# Side-chain swaps in a nanobody modeled against a MoaF-like protein

The target was a MoaF-like domain-containing protein from Bacteroidota.

Target sequence: MKKIIAQISLLTLFIACEKKEGEILPTTTTNDYSIIGKKAIITYPELKAEVFYISDSTLHWKTTDSAGNIAEGDEKVNYNLLNQNQFFINWIEIDGTTISQVVDTKSKKVITYLSYTDEESPRGKRTGIPIEGSFEFNN

Starting nanobody, numbered sequentially along the chain: QVQLQESGGGLVQAGGSLRLSCVASGRTSGLHNMVWFRQAPGKERKFVAAIIHALELYAESVKGRFTISRDNAKNTVHLQMNSLKPEDTAVYYCHSVDTVTGVEYWGKGTQVTVSS

Co-folded model of the target and the binder:
């Protein structure tokens, strides 16, 4: 049975293993563990991406490839905090390119899966490629 | 306004090679995602190969035989087609989408005919 997010907002959370018997305490995570409101550089082998994480549902990206070509876009994203240092972020770009990525701010790694249309693919008419990059904050 | 112009098509024997080119002209800034599609007679247009975010992607049927590349000094994308088969016979189209506006651009196509 999955937990409802409203359950967390209605209840005072507790730390059962590390606190006094019978007391429930909320755990508050500070924005120091969030990428929201911050800028970063993600470096892939042939591409440098400058990313501004505007909100929990929007970002702006600007890429420069090895030949100096620049592109940019604004995205509505799904943003999920996996833990203090890891964020799962995914979106669909205007041309149908889909991006799913995990950002790890502690190891400074980004794992990205890019998917695009392929009518001949037996995997739901999609093709895709994984790529790994490095992550640095640029504030 | 962007225009895409394909060239390099023709008649070739099975097992042969062709090199297609797509030249972009007009306001070409922002044309990073360049895609090749093909359309056989009576069939729908199908993905062949792309450069998307500097990554090369290929349809399963062409992996290992086709190579996409970009010559940015000439706003040109190439499709090197090796080990051609009769089922590669199609009109080949170059395609791009402006990543800011969503406007789609298509070339007029170039015919590739592979004889057995």
């Amino acid at each position: 049975m999955k937990k409802i997010i409203a359950q967390i907002s209605l209840l005072t959370l507790f730390i059962a293993c590390e606190k006094k018997e019978g007391e429930i305490l909320p755990t508050t995570t500070t924005n120091d563990y969030s990428i929201i409101g911050k800028k970063a550089i993600i470096t892939y082998p042939e591409l440098k991406a400058e990313v501004f994480y505007i909100s929990d549902s929007t970002l702006h990206w600007k890429t420069t490839d090895s030949a100096g070509n620049i592109a940019e876009g604004d995205e509505k994203v799904n943003y999920n905090l996996l833990n203090q240092n890891q964020f799962f972020i995914n979106w669909i770009e205007i041309d149908g390119t889909t991006i799913s990525q995990v950002v790890d701010t502690k190891s400074k790694k980004v794992i990205t899966y890019l998917s695009y249309t392929d009518e001949e693919s037996p995997r739901g008419k999609r093709t895709g490629i994984p790529i790994e990059g490095s992550f640095e904050f640029n504030n | 306004q962007v225009q895409l112009q394909e060239s390099g098509g023709g008649l070739v024997q099975a097992g042969g090679s062709l090199r297609l080119s797509c030249v972009a002209s007009g306001r070409t800034s922002g044309l990073h995602n360049m895609v090749w599609f093909r359309q056989a007679p009576g069939k729908e247009r199908k993905f062949v190969a792309a450069i998307i975010h500097a990554l090369e992607l290929y349809a399963e049927s062409v992996k290992g035989r086709f190579t996409i590349s970009r010559d940015n000094a000439k706003n040109t994308v190439h499709l090197q087609m090796n080990s051609l088969k009769p089922e590669d016979t199609a009109v080949y189209y170059c395609h791009s989408v402006d990543t800011v506006t969503g406007v789609e651009y298509w070339g007029k196509g170039t015919q590739v005919t592979v004889s057995s």

All structures described here are computed models of the complex, and every binding outcome is a prediction from them, not a measurement.

## CDR3 and the far end of CDR2

The first design carried V97->P in CDR3, a swap predicted to be strongly deleterious. The binder's V97 had rested against target D95, and with proline the complex could not be modeled reliably. Proline lacks a backbone NH and restricts the chain, so it may have distorted the base of the loop. The starting nanobody remained the running best.

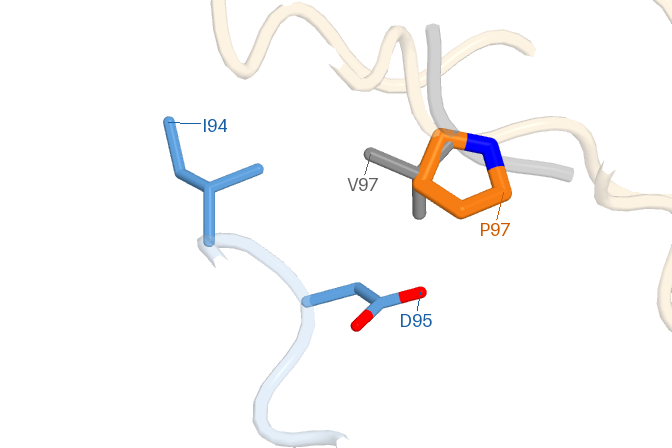
V97->P near target I94 and D95, with the old side chain in gray, the new one in orange and target residues in blue. The close-ups each come from a single predicted structure, whose polar contacts are dashed; the text goes by what most predictions agree on, which may be fewer bonds.

A59->R, in CDR2, was expected to reduce affinity sharply. The alanine had only grazed target D118 and E120, and the arginine design gave no dependable binding mode. A positive charge might seem suited to this acidic loop, but the long side chain perhaps had too little room. The swap was dropped.

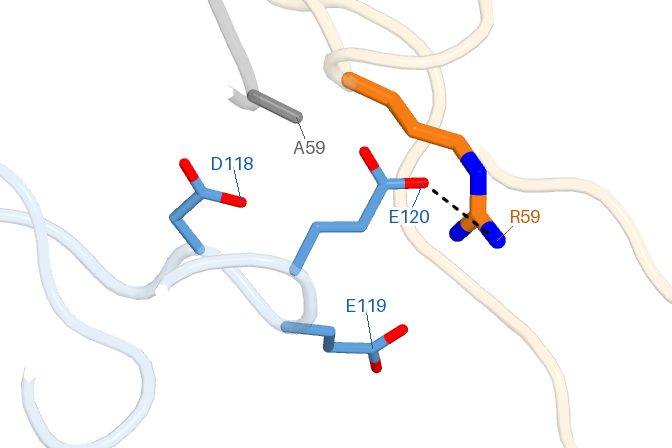
A59->R beside target D118, E119 and E120.

## CDR1 and the surface around target A71

The next design combined H32->L in CDR1 with A54->K in CDR2 and was predicted to be highly deleterious. Binder H32 had lain against target A71, and binder A54 against target L47. The new complex was too uncertain for its contacts to be read. Losing the histidine ring or placing a charge beside a leucine could each have been costly, and neither swap was kept.

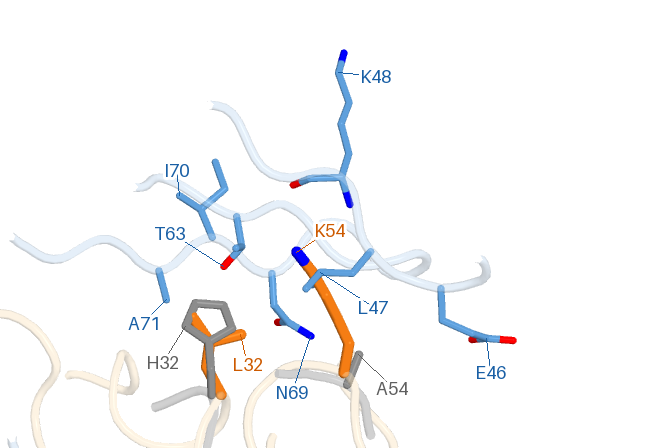
H32->L and A54->K, overlaid on the earlier design's pose, with target residues including L47, T63 and A71.

Pairing G30->F with H32->K, both in CDR1, was expected to cause a large loss of affinity. Binder G30 had made no consistent contact, H32 had met target A71, and the altered nanobody found no well-defined position. This design and the previous one both removed H32, which suggested that the histidine mattered, although a second swap clouded each case. The running best was unchanged.

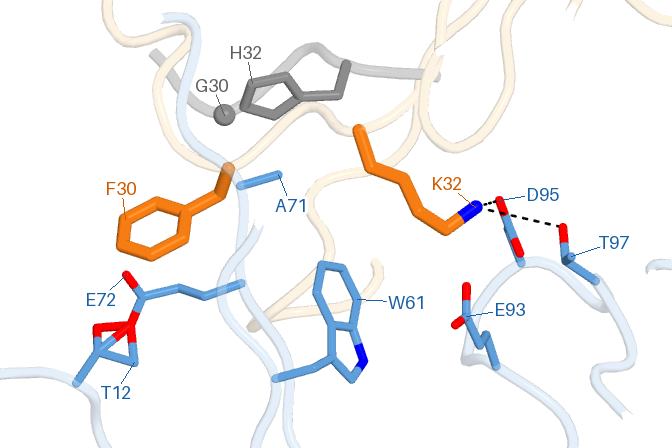
G30->F and H32->K with target residues including W61, A71 and E72.

## CDR2 and CDR3 across the target's strands

E56->S in CDR2, together with T99->N in CDR3, was predicted to be beneficial. Binder E56 had had no stable partner, whereas the serine brushed target I129. The asparagine preserved the threonine's hydrogen bond to the backbone of target E72 and also reached target W61. The added contact may have helped, as may the removal of a negative charge near an acid-rich surface, but the two effects could not be separated. This design became the running best.

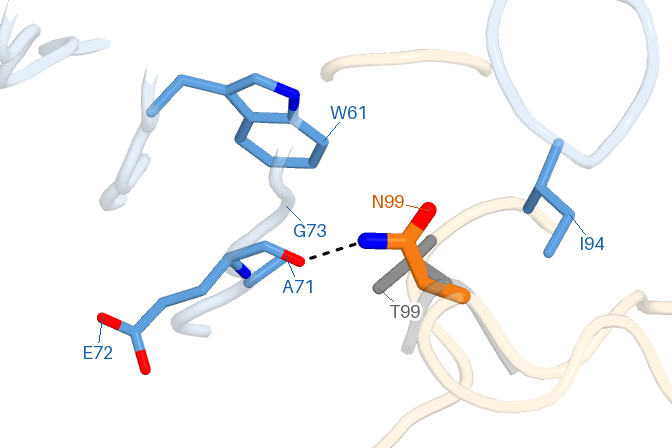
T99->N with target residues including W61, E72 and G73.

A design with A59->L in CDR2 and V100->I in CDR3 was expected to reduce affinity greatly. Both original side chains had made only marginal contact, binder A59 with target D118 and E120, and binder V100 with target I94. Enlarging them left no trustworthy model of the complex. The result echoed that of arginine at position 59, though the isoleucine could have contributed, and both swaps were discarded.

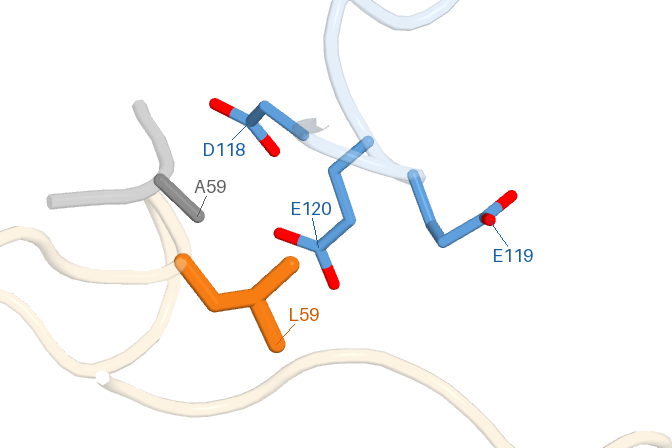
A59->L next to target D118, E119 and E120.

Two CDR2 swaps, I52->F and S56->R, were together predicted to be strongly deleterious. Binder I52 had nestled against target T97, L114 and Y116, but the phenylalanine lay against target W61 and A71 instead. The arginine lost the serine's light contact with target I129.

Elsewhere, binder N33 lost its hydrogen bond to target D95, and binder V35 and F47 parted from target Y116 and D118, respectively. A new salt bridge from binder K46 to target E120, and new contacts from binder H53 to target L47 and T63, evidently did not compensate. The pattern suggested that the nanobody had shifted on the target, and the pair was not retained.

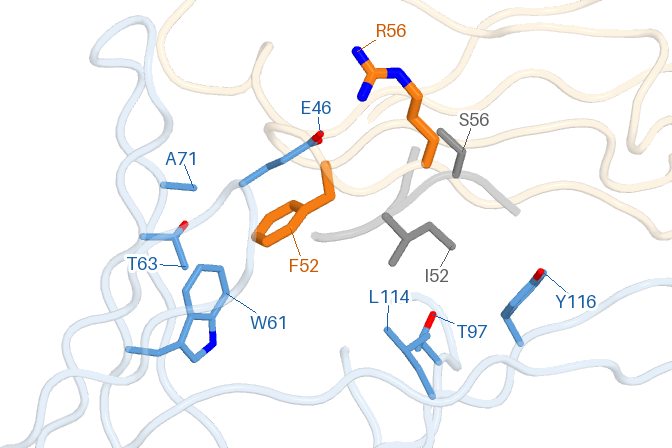
I52->F and S56->R with target residues including W61, A71, T97, L114 and Y116.

The combination of A54->L in CDR2 and V100->K in CDR3 was expected to enhance affinity. Where alanine had reached only target L47, leucine also met target T63, T64, D65, N69, I70 and A71. The lysine gave up the valine's slight contact with target I94 and had no regular partner in this model.

Binder H32 traded a contact with target W61 for a hydrogen bond to the backbone of target E72. Binder H53 and L55 gained contacts with target I99 and L47, respectively, while binder R38 lost its salt bridge to target E120. Better filling of the space between strands by leucine was a plausible source of the gain, though it was not tested apart from the lysine. Both swaps were carried into the new running best.

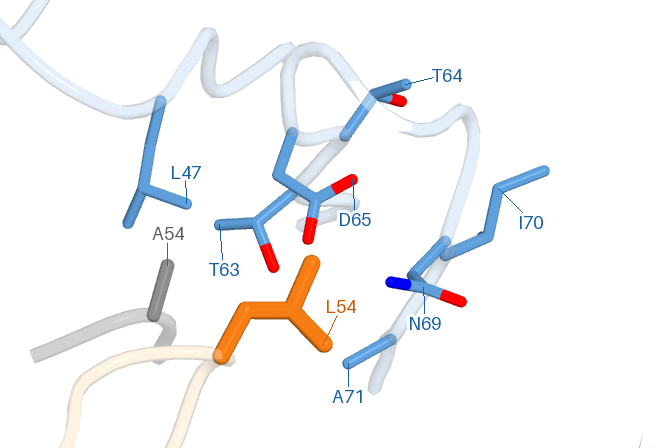
A54->L among target L47, T63, T64, D65, N69, I70 and A71.

## The body of CDR2

L57->S was predicted to be severely deleterious. The binder's leucine had covered target L114 and I129, and without it no convincing complex emerged. A small polar serine probably left this hydrophobic patch poorly buried, so leucine stayed.

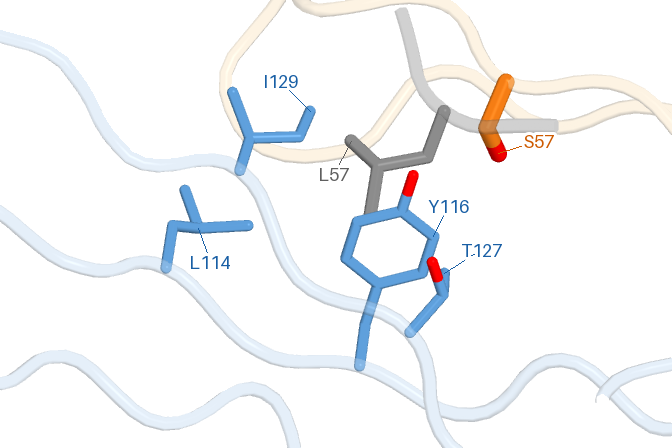
L57->S with target L114, Y116, T127 and I129.

For L54->I, the expectation was a steep fall in affinity. Binder L54 had fitted between target L47 and the stretches around T63 and A71, whereas the isoleucine design could not be placed with confidence. The two side chains are alike in size and hydrophobicity, but isoleucine branches next to the backbone, so shape or backbone preference was the likely difference. The running best kept leucine.

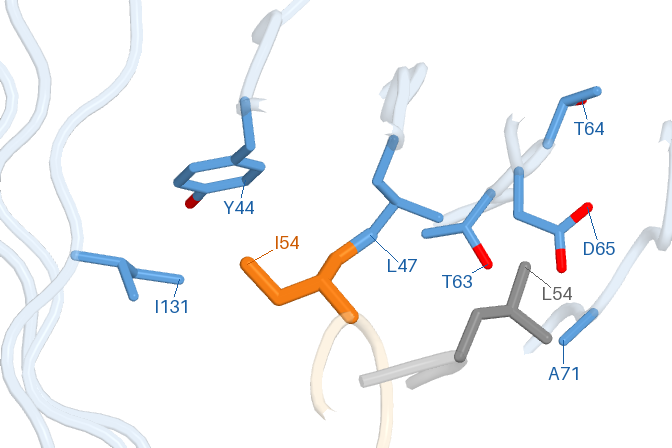
L54->I with target residues including L47, T63, D65 and A71.

H53->K was predicted to be markedly deleterious. The binder's histidine had contacted target W61, I99 and L114 and hydrogen-bonded to target E93. With lysine, the binding mode was unresolved. Lysine could in principle pair with the glutamate, but a flexible charged chain was probably a poor substitute for a flat polar ring in these largely hydrophobic surroundings. The histidine was retained.

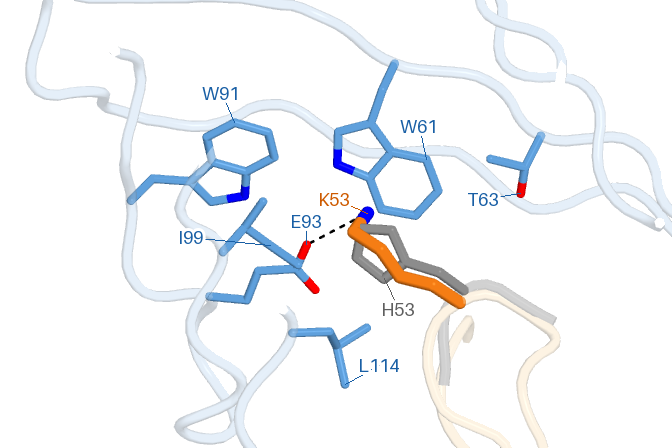
H53->K with target residues including W61, E93, I99 and L114.

The single swap A59->I was expected to reduce affinity substantially. Alanine had just reached target D118, and isoleucine pressed against both D118 and E120. However, binder F47 lost its backbone hydrogen bond to target E119, binder K46 left target E120, and binder H53 left target L114. The larger side chain may have pushed the acidic loop away from the framework, a reading that also fitted the arginine and leucine designs. Alanine remained in place.

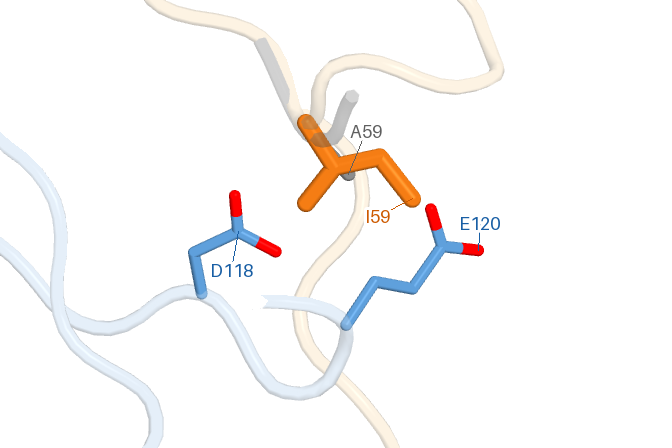
A59->I beside target D118 and E120.

I52->W was predicted to be roughly neutral. Tryptophan kept the isoleucine's contacts with target T97 and L114, gave up Y116, reached E93 and I99, and formed a hydrogen bond to D95. New backbone hydrogen bonds linked binder H53 to target T63 and binder Y58 to target Y116, which binder L57 also now touched.

In exchange, binder H32 and N33 lost their hydrogen bonds to target E72 and D95, and binder V35 lost target Y116. Gains and losses appeared to cancel, and the swap was not adopted. Bulk at position 52 therefore seemed insufficient to explain the earlier phenylalanine and arginine result.

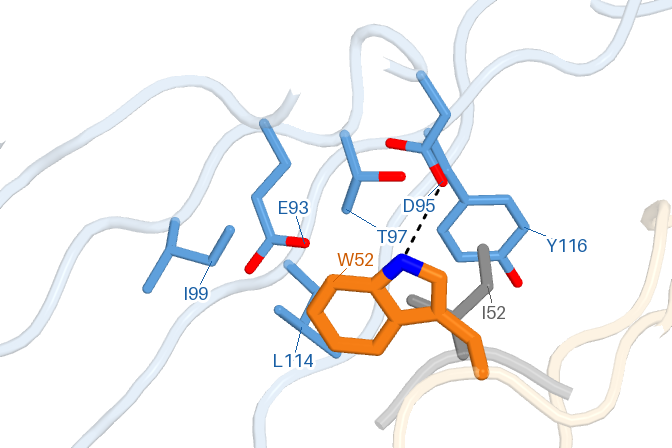
I52->W with target E93, D95, T97, I99, L114 and Y116.

## The patches at target D95 and L47

V97->T, in CDR3, was expected to leave affinity about the same. Threonine sat against target D95 as valine had, and its hydroxyl added no evident hydrogen bond. The two residues have nearly the same shape, and threonine, unlike proline, presumably left the backbone undisturbed. The running best kept valine.

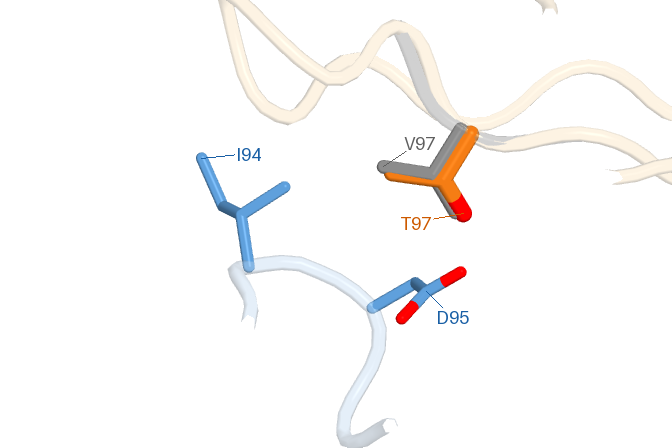
V97->T near target I94 and D95.

L55->F, in CDR2, was predicted to be beneficial. Leucine had contacted target L47, I129 and I131, and phenylalanine kept L47 and I131 while exchanging I129 for Y44. Binder F47 gained a contact with target T127, and binder H53 gained a backbone hydrogen bond to target T63 while losing target I99 and L114. The aromatic ring probably suited this hydrophobic patch and its tyrosine better than leucine had. This design became the running best.

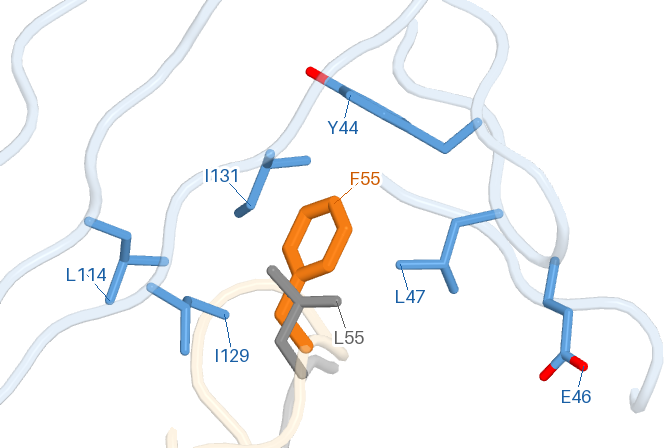
L55->F with target residues including Y44, L47, I129 and I131.

## The assembled interface

The best design overall carried A54->L, L55->F, E56->S, T99->N and V100->K. Its interface was modeled with confidence, and its predicted affinity was far higher than that of the starting nanobody. In this model, binder K100 formed a salt bridge with target D74, which had not been seen when the lysine was introduced.

Final sequence: QVQLQESGGGLVQAGGSLRLSCVASGRTSGLHNMVWFRQAPGKERKFVAAIIHLFSLYAESVKGRFTISRDNAKNTVHLQMNSLKPEDTAVYYCHSVDNKTGVEYWGKGTQVTVSS

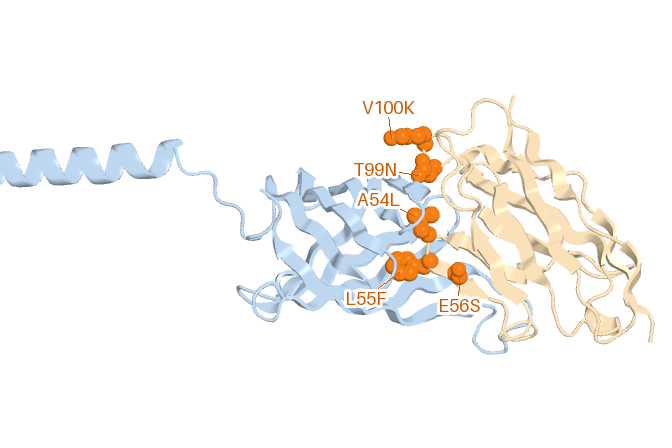
The whole final complex, with the target in pale blue, the binder in pale orange and side chains that differ from the start as orange spheres.

The predictions favored a binder whose CDR2 covered the target's strands with well-fitted, mostly hydrophobic side chains. That meant leucine at 54 between target L47, T63 and A71, phenylalanine at 55 against target Y44 and I131, and leucine at 57 over target L114 and I129. Histidine was preferred to lysine at 53, beside target W61 and E93. Position 52 accepted isoleucine or tryptophan, and position 97 valine or threonine.

Around this core, the favored model held hydrogen bonds from binder H32 and N99 to the backbone of target E72, and from binder N33 to target D95. Binder K46, F47 and S61 engaged the target's D118–E120 loop, where position 59 was best left small. Support for S56, N99 and K100 came only from paired swaps, as did the case for keeping H32.

The predictions argued against larger side chains at 59, isoleucine at 54, serine at 57 and proline at 97. Nor did they support adding positive charge simply because an acidic target residue lay nearby.